# Nanobody edits against a Paenibacillaceae biofilm regulator

The target was the master regulator for biofilm formation from Paenibacillaceae.

Target sequence: MEHFTNTEMVVREDILAKTKELAQLLTTSTEVQFYQQAERQIATNEHIQTLISAIKKKQKEIVAFEKFDNEVMVKKIEKEIEDLQDELDNIPIVREFQQSQVDINYQLQLVMSVIRDTIADKINVEAGETPPPSTCSE

Starting nanobody, numbered sequentially along the chain: EVQLVESGGGVVQPGGSLRLSCVASRIVHLGIRIAWYRQTPGNQRDWLATIKLAKKIEYADSVKGRFTVSRDNAKNTVYLQMNSLRPEDTALYYCRDESTDYWGQGTLVTVSS

Predicted starting complex, target first:
Amino acid sequence: MEHFTNTEMVVREDILAKTKELAQLLTTSTEVQFYQQAERQIATNEHIQTLISAIKKKQKEIVAFEKFDNEVMVKKIEKEIEDLQDELDNIPIVREFQQSQVDINYQLQLVMSVIRDTIADKINVEAGETPPPSTCSE
Amino acid sequence: EVQLVESGGGVVQPGGSLRLSCVASRIVHLGIRIAWYRQTPGNQRDWLATIKLAKKIEYADSVKGRFTVSRDNAKNTVYLQMNSLRPEDTALYYCRDESTDYWGQGTLVTVSS
Repeated sequence: MEHFTNTEMVVREDILAKTKELAQLLTTSTEVQFYQQAERQIATNEHIQTLISAIKKKQKEIVAFEKFDNEVMVKKIEKEIEDLQDELDNIPIVREFQQSQVDINYQLQLVMSVIRDTIADKINVEAGETPPPSTCSE
Repeated sequence: EVQLVESGGGVVQPGGSLRLSCVASRIVHLGIRIAWYRQTPGNQRDWLATIKLAKKIEYADSVKGRFTVSRDNAKNTVYLQMNSLRPEDTALYYCRDESTDYWGQGTLVTVSS
């Protein structure tokens, strides 16, 4: 039977508990639920999986021809990958899945920047430094 | 529609170094031709470098020797290593998939004392 010392576990446990609460809240978001639905549809779609496998195989081929300095074949395979990627990207559930990854990643970056800014503000008040800039885009 | 996410921006002193990352939203892979651009307020986006899937690289003269692009295909990530940074390098840095014309949202780099 394993035992914990209460002093160290209480400090880590409090932070861990808050982190788990935050993660659970994030997983109930519409963006995460949609991602999970799209992921399941993609995983069971034979056509999509065939396209994914073909692209991965061609990526391995490029590495081999790169080692031989065969630029003609590298360019040919790059074109073939582009064509397969275009076909994949035109499938609606693939488009939606890719957008949901971007949305989730943005939400995570926002959460992390709030945490960083909060900590930096505390440090900067004591040290007189400016906080790091947050990244924002269009 | 946006498939690329930049990260690694921040505040750095002149002469310092910073590494930016560009990650694709992924079913399969980061794009075949990935480029780095930067933009200062009131100006157009300036091309910095392009890296292909086979790792062939081209650099703009303005950053040659100071910036290095690399890619890790296992992690579907492209990096921009910036060394000997100058205040003139202060900008919003974007990655772009030149094959599909997707742009990332940008990461801010500030070079100041």

All structures and changes in binding described here were predicted rather than measured.

## Arg26→Met, Arg33→Lys, Leu53→His, Ala54→Lys

In the binder's CDR1, the Arg26 backbone hydrogen-bonded to target Gln101, while Arg33 had no consistent partner. In CDR2, Leu53 grazed target Gln59 and Ile62, and Ala54 rested against Glu66. The variant came out behind the starting design in the prediction. It could not be placed reliably on the target, leaving the cause unclear.

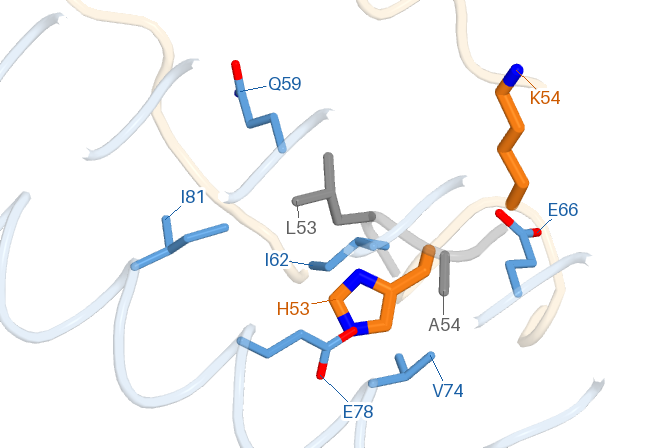
Leu53→His and Ala54→Lys overlaid on the earlier pose near target Gln59, Ile62 and Glu66, with old side chains gray, new ones orange and target residues blue. The close-ups each come from a single predicted structure, whose polar contacts are dashed; a bond that most other predictions lack is treated as absent in the text.

## Ile27→Asn, Ile32→Val, Lys55→Arg, Ser99→Ala

Binder Ile27 occupied a hydrophobic patch formed by target Ile42, Ile52, Val94 and Phe97. Ile32 met target Glu78 and Ile81, Ser99 in CDR3 brushed Glu82, and Lys55 in CDR2 made no lasting contact. Predicted affinity decreased, and no dependable binding geometry emerged. Polar asparagine probably suited the patch poorly, although its effect was not isolated.

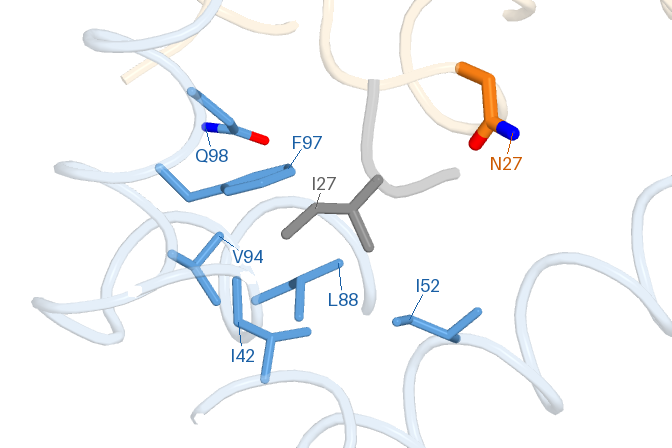
Ile27→Asn overlaid on the earlier pose among target Ile42, Ile52, Val94 and Phe97.

## Ile27→Gly, His29→Asn

Binder Ile27 lay in the hydrophobic patch, and nearby His29 leaned on target Gln59. Replacing both was predicted to diminish binding. The new contacts were uncertain, but glycine offers no side chain to bury and may also have loosened CDR1.

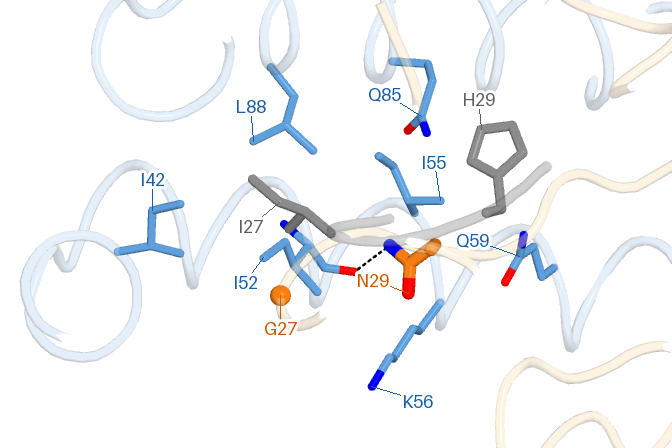
Ile27→Gly and His29→Asn near target Ile42, Ile52 and Gln59.

## His29→Thr, Leu53→Thr

Binder His29 touched target Gln59, and Leu53 only just reached Gln59 and Ile62. The two threonines were expected to reduce affinity. Without a trustworthy model of the complex, neither edit could be singled out.

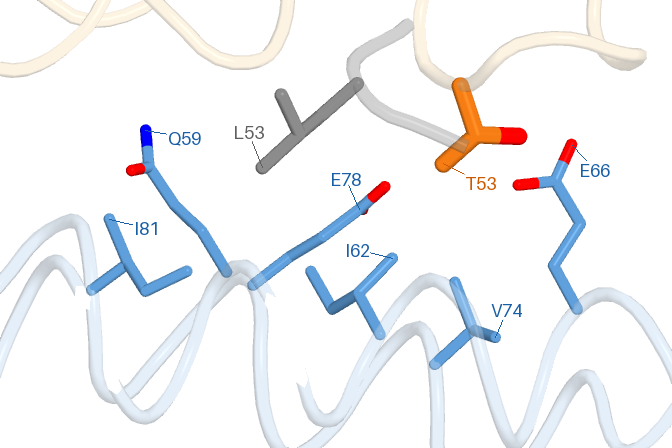
Leu53→Thr overlaid on the earlier pose near target Gln59 and Ile62.

## Ile27→Leu, Ile32→Lys, Lys55→Arg, Ser99→Ile

Binder Ile27 sat in the hydrophobic patch, Ile32 against target Glu78 and Ile81, and Ser99 at the edge of Glu82; Lys55 lacked a regular partner. These edits were predicted to destabilize the complex, and the binder's position was unresolved. Keeping position 27 hydrophobic while adding positive charge near Glu78 did not suffice in this combination.

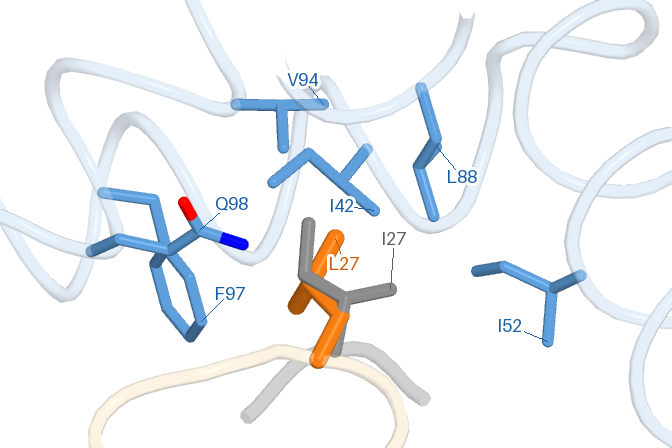
Ile27→Leu among target Ile42, Ile52, Val94 and Phe97.

## Arg26→Lys, Ile32→Leu, Arg33→Leu, Ala54→Asp

Binder Arg26 made a backbone hydrogen bond to target Gln101, Ile32 contacted Glu78 and Ile81, and Ala54 contacted Glu66, while Arg33 was not steadily engaged. The variant fell behind in the prediction, so the starting sequence remained the working design. No reliable arrangement was found, although repulsion between the new Asp54 and target Glu66 was one plausible cost.

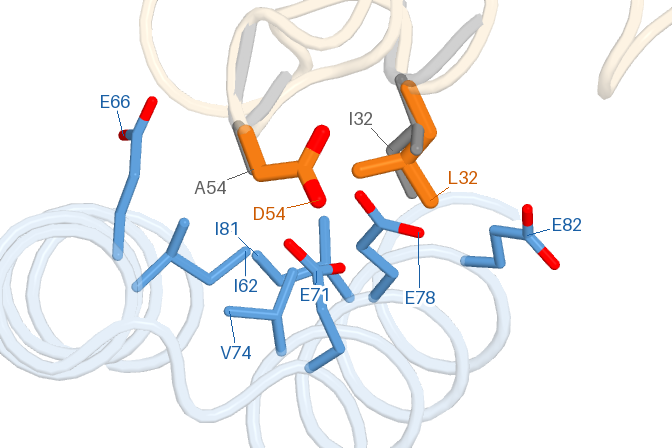
Ile32→Leu and Ala54→Asp overlaid on the earlier pose near target Glu66, Glu78 and Ile81.

## Ile32→Pro, Ser99→Phe

Binder Ile32 lay against target Glu78 and Ile81, and Ser99 skimmed Glu82. Predicted affinity was essentially unchanged, and the edits were not kept. Pro32 retained only the Glu78 contact, while Phe99 settled against Glu82, so a loss at one position may have offset a gain at the other.

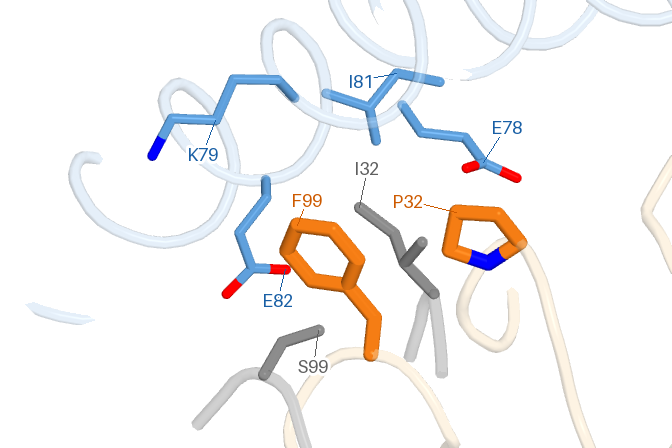
Ile32→Pro and Ser99→Phe beside target Glu78, Ile81 and Glu82.

## Ile32→Phe

Binder Ile32, touching target Glu78 and Ile81, was next changed alone. The edit was predicted to boost binding, and this variant became the working design. Phe32 kept both contacts and added target Ile62 and Glu82 as the binder shifted position. The larger ring probably filled the space between these helical residues more completely, covering the isoleucines and the nonpolar stems of the glutamates.

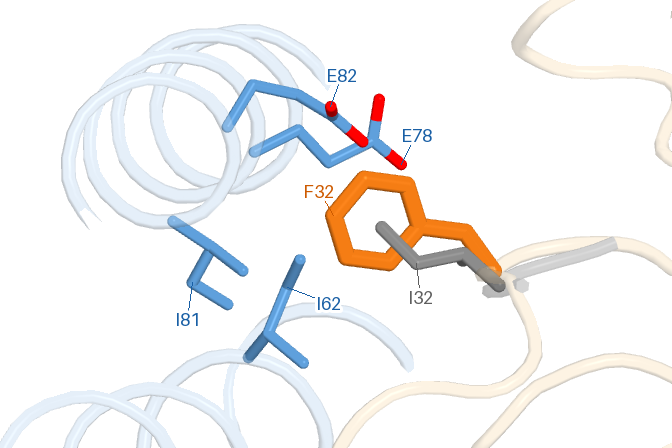
Ile32→Phe among target Ile62, Glu78, Ile81 and Glu82, with the old binder overlaid on the new pose.

## Arg26→Lys, His29→Tyr, Leu30→Asn, Thr100→His

In the shifted complex, binder Arg26 formed salt bridges with target Glu82 and Asp89 and touched Gln85, while His29 hydrogen-bonded to Gln59. Leu30 in CDR1 and Thr100 in CDR3 had no persistent contacts. Predicted affinity increased, and all four edits were carried forward.

Lys26 kept the Asp89 salt bridge and lay against target Gln98, whereas Tyr29 only brushed Gln59. Asn30 hydrogen-bonded to target Gln59 and Gln85 and touched Ile81, and His100 hydrogen-bonded to Glu82. Giving two idle positions polar partners may have outweighed the lost contacts, although the edits were not separated here.

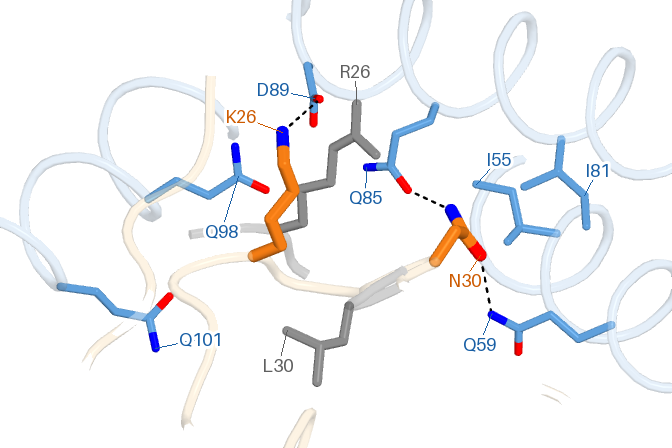
Arg26→Lys and Leu30→Asn near target Gln59, Gln85, Asp89 and Gln98.

## Phe32→His

Binder Phe32 sat among target Ile62, Glu78, Ile81 and Glu82. Histidine was expected to reduce affinity and was not adopted. It touched target Ile62, Val74 and Glu78 and hydrogen-bonded to Glu66 and Glu78, but left Ile81 and Glu82. Binder Val28 gained contact with target Lys56 and Ser99 bonded to Glu78, while Asn30 lost its bonds to Gln59 and Gln85. The new interactions apparently did not repay the loss of those bonds and of phenylalanine's nonpolar packing.

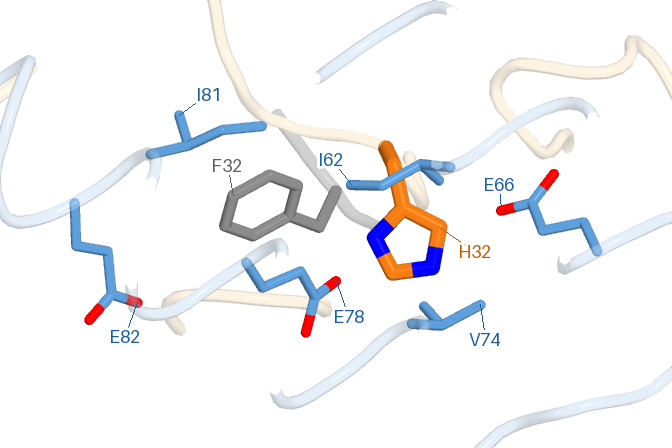
Phe32→His among target Ile62, Glu66, Glu78 and Ile81.

## Ile27→Ala, Val28→Ile, Asn30→Thr, Phe32→His

Binder Ile27 filled the hydrophobic patch and Val28 touched target Ile55, their backbones bonding to Gln98 and Gln85, respectively. Asn30 bonded to target Gln59 and Gln85, and Phe32 spanned Ile62 and Ile81. The variant came out far behind the working design in the prediction, with no credible placement. Shrinking residue 27 while making residue 32 polar may have weakened two hydrophobic anchors at once.

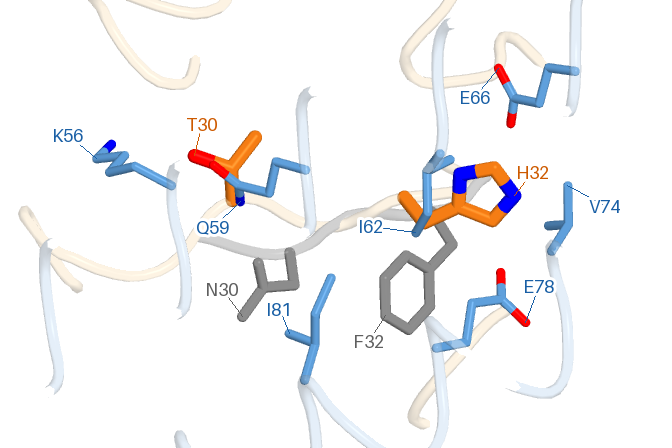
Phe32→His and Asn30→Thr near target Gln59, Ile62, Glu78 and Ile81.

## Asn30→Ser, Ala54→Gly

Binder Asn30 bonded to target Gln59 and Gln85 and touched Ile81, while Ala54 rested on Val63 and Glu66. The pair of edits was predicted to stabilize the complex and entered the working design. Ser30 kept only the Gln59 bond, the Gly54 backbone hydrogen-bonded to Glu66, and Ile27 gained packing against target Gln98. Smaller residues may have allowed a closer fit, although their separate contributions were unknown.

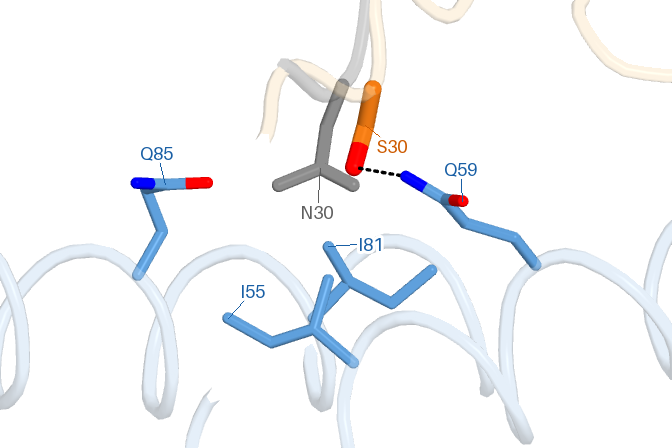
Asn30→Ser near target Ile55, Gln59, Ile81 and Gln85.

## Val28→Phe, Tyr29→Arg

Binder Val28 contacted target Ile55 and Lys56 and made a backbone hydrogen bond to Gln85; Tyr29 made one to Gln59. Predicted affinity decreased sharply. Phe28 kept its backbone bond but moved onto target Ile52, Leu88, Val94 and Phe97, while Arg29 bonded to Gln85 and formed salt bridges with Asp86 and Asp89. Binder Ile27 lost target Ile52 and gained Gln101, and framework Gln3 lost target Val102 and Asn105. The bulky ring may have competed with Ile27 for the patch, at a cost the new salt bridges did not cover.

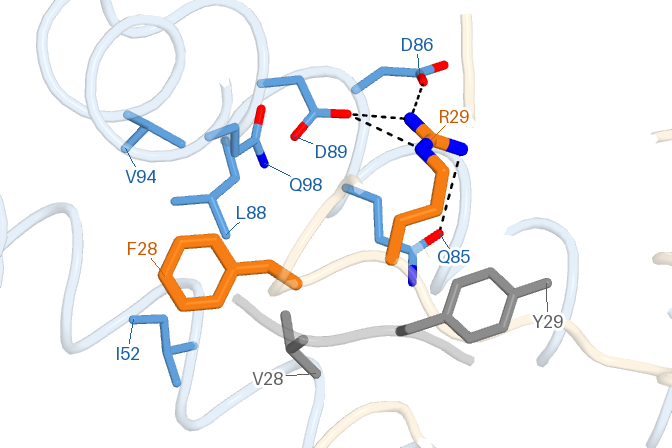
Val28→Phe and Tyr29→Arg near target Ile52, Gln85, Asp86, Leu88 and Asp89.

## His100→Met

Binder His100 hydrogen-bonded to target Glu82. This single edit was predicted to diminish binding greatly. Met100 made no sustained contact with the target. Methionine's side chain cannot donate a hydrogen bond to a carboxylate, which suggested that this CDR3 interaction mattered.

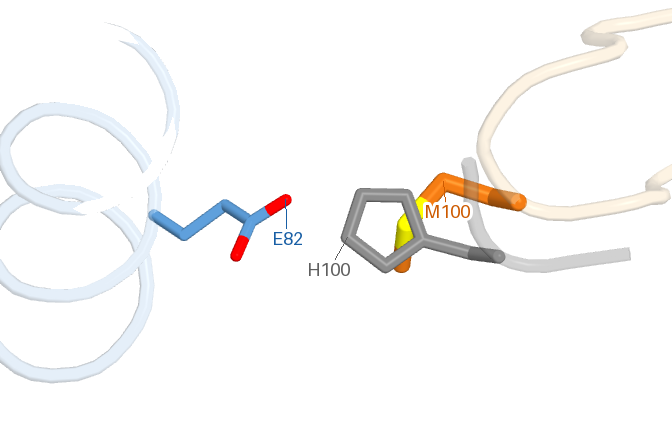
His100→Met beside target Glu82.

## Tyr29→Arg, Phe32→Ala, Leu53→Tyr, Lys56→Pro

Binder Tyr29 bonded through its backbone to target Gln59, and Phe32 contacted Ile62, Glu78, Ile81 and Glu82. In CDR2, Leu53 lay against target Gln59 and Ile62, and binder Lys56 formed a salt bridge with target Asp69. The edits were expected to reduce affinity substantially, and the working design stood. The variant's geometry was uncertain, but removing both the Phe32 ring and the Lys56 charge probably contributed.

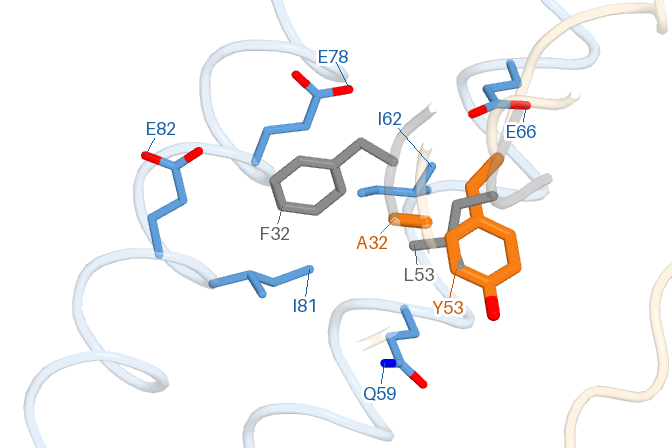
Leu53→Tyr and Phe32→Ala overlaid on the earlier pose near target Gln59, Ile62, Glu78 and Ile81.

## The retained edits

The best design combined Arg26→Lys, His29→Tyr, Leu30→Ser, Ile32→Phe, Ala54→Gly and Thr100→His. It came out far ahead of the start in the prediction, and its interface was modelled with moderate confidence.

Final sequence: EVQLVESGGGVVQPGGSLRLSCVASKIVYSGFRIAWYRQTPGNQRDWLATIKLGKKIEYADSVKGRFTVSRDNAKNTVYLQMNSLRPEDTALYYCRDESHDYWGQGTLVTVSS

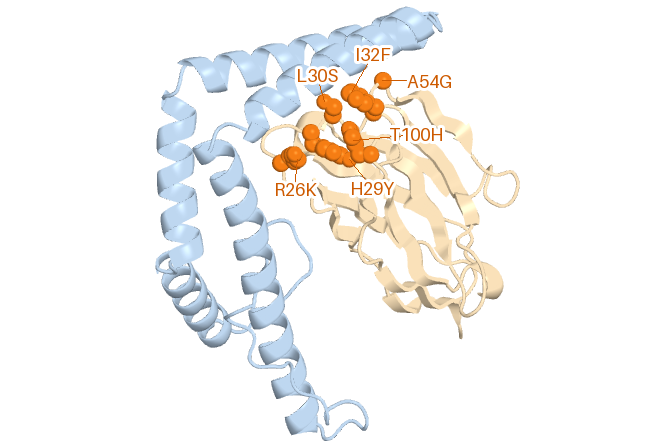
The whole final complex, with the target pale blue, the binder pale orange and side chains that differ from the start as orange spheres.

The predictions favored two hydrophobic anchors in the binder's CDR1: isoleucine at 27 for target Ile42, Ile52, Val94 and Phe97, and phenylalanine at 32 for Ile62 and Ile81. They also favored a hydrogen-bonding side chain at 100, here histidine, facing target Glu82. Single edits supported the choices at 32 and 100, whereas position 27 was changed only in combinations.

Around these, the preferred binder had a compact valine at 28, a small polar serine at 30 for target Gln59, leucine at 53 against Ile62, and glycine at 54 beside Glu66. Its lysines at 26, 52 and 56 paired with target Asp89, Glu71 and Asp69, respectively.

The predictions disfavored histidine at 32 and methionine at 100 and, less conclusively, small or polar residues at 27, a bulky ring at 28 and negative charge at 54. Extra hydrogen bonds or salt bridges did not raise predicted affinity when the packing of either anchor was disturbed.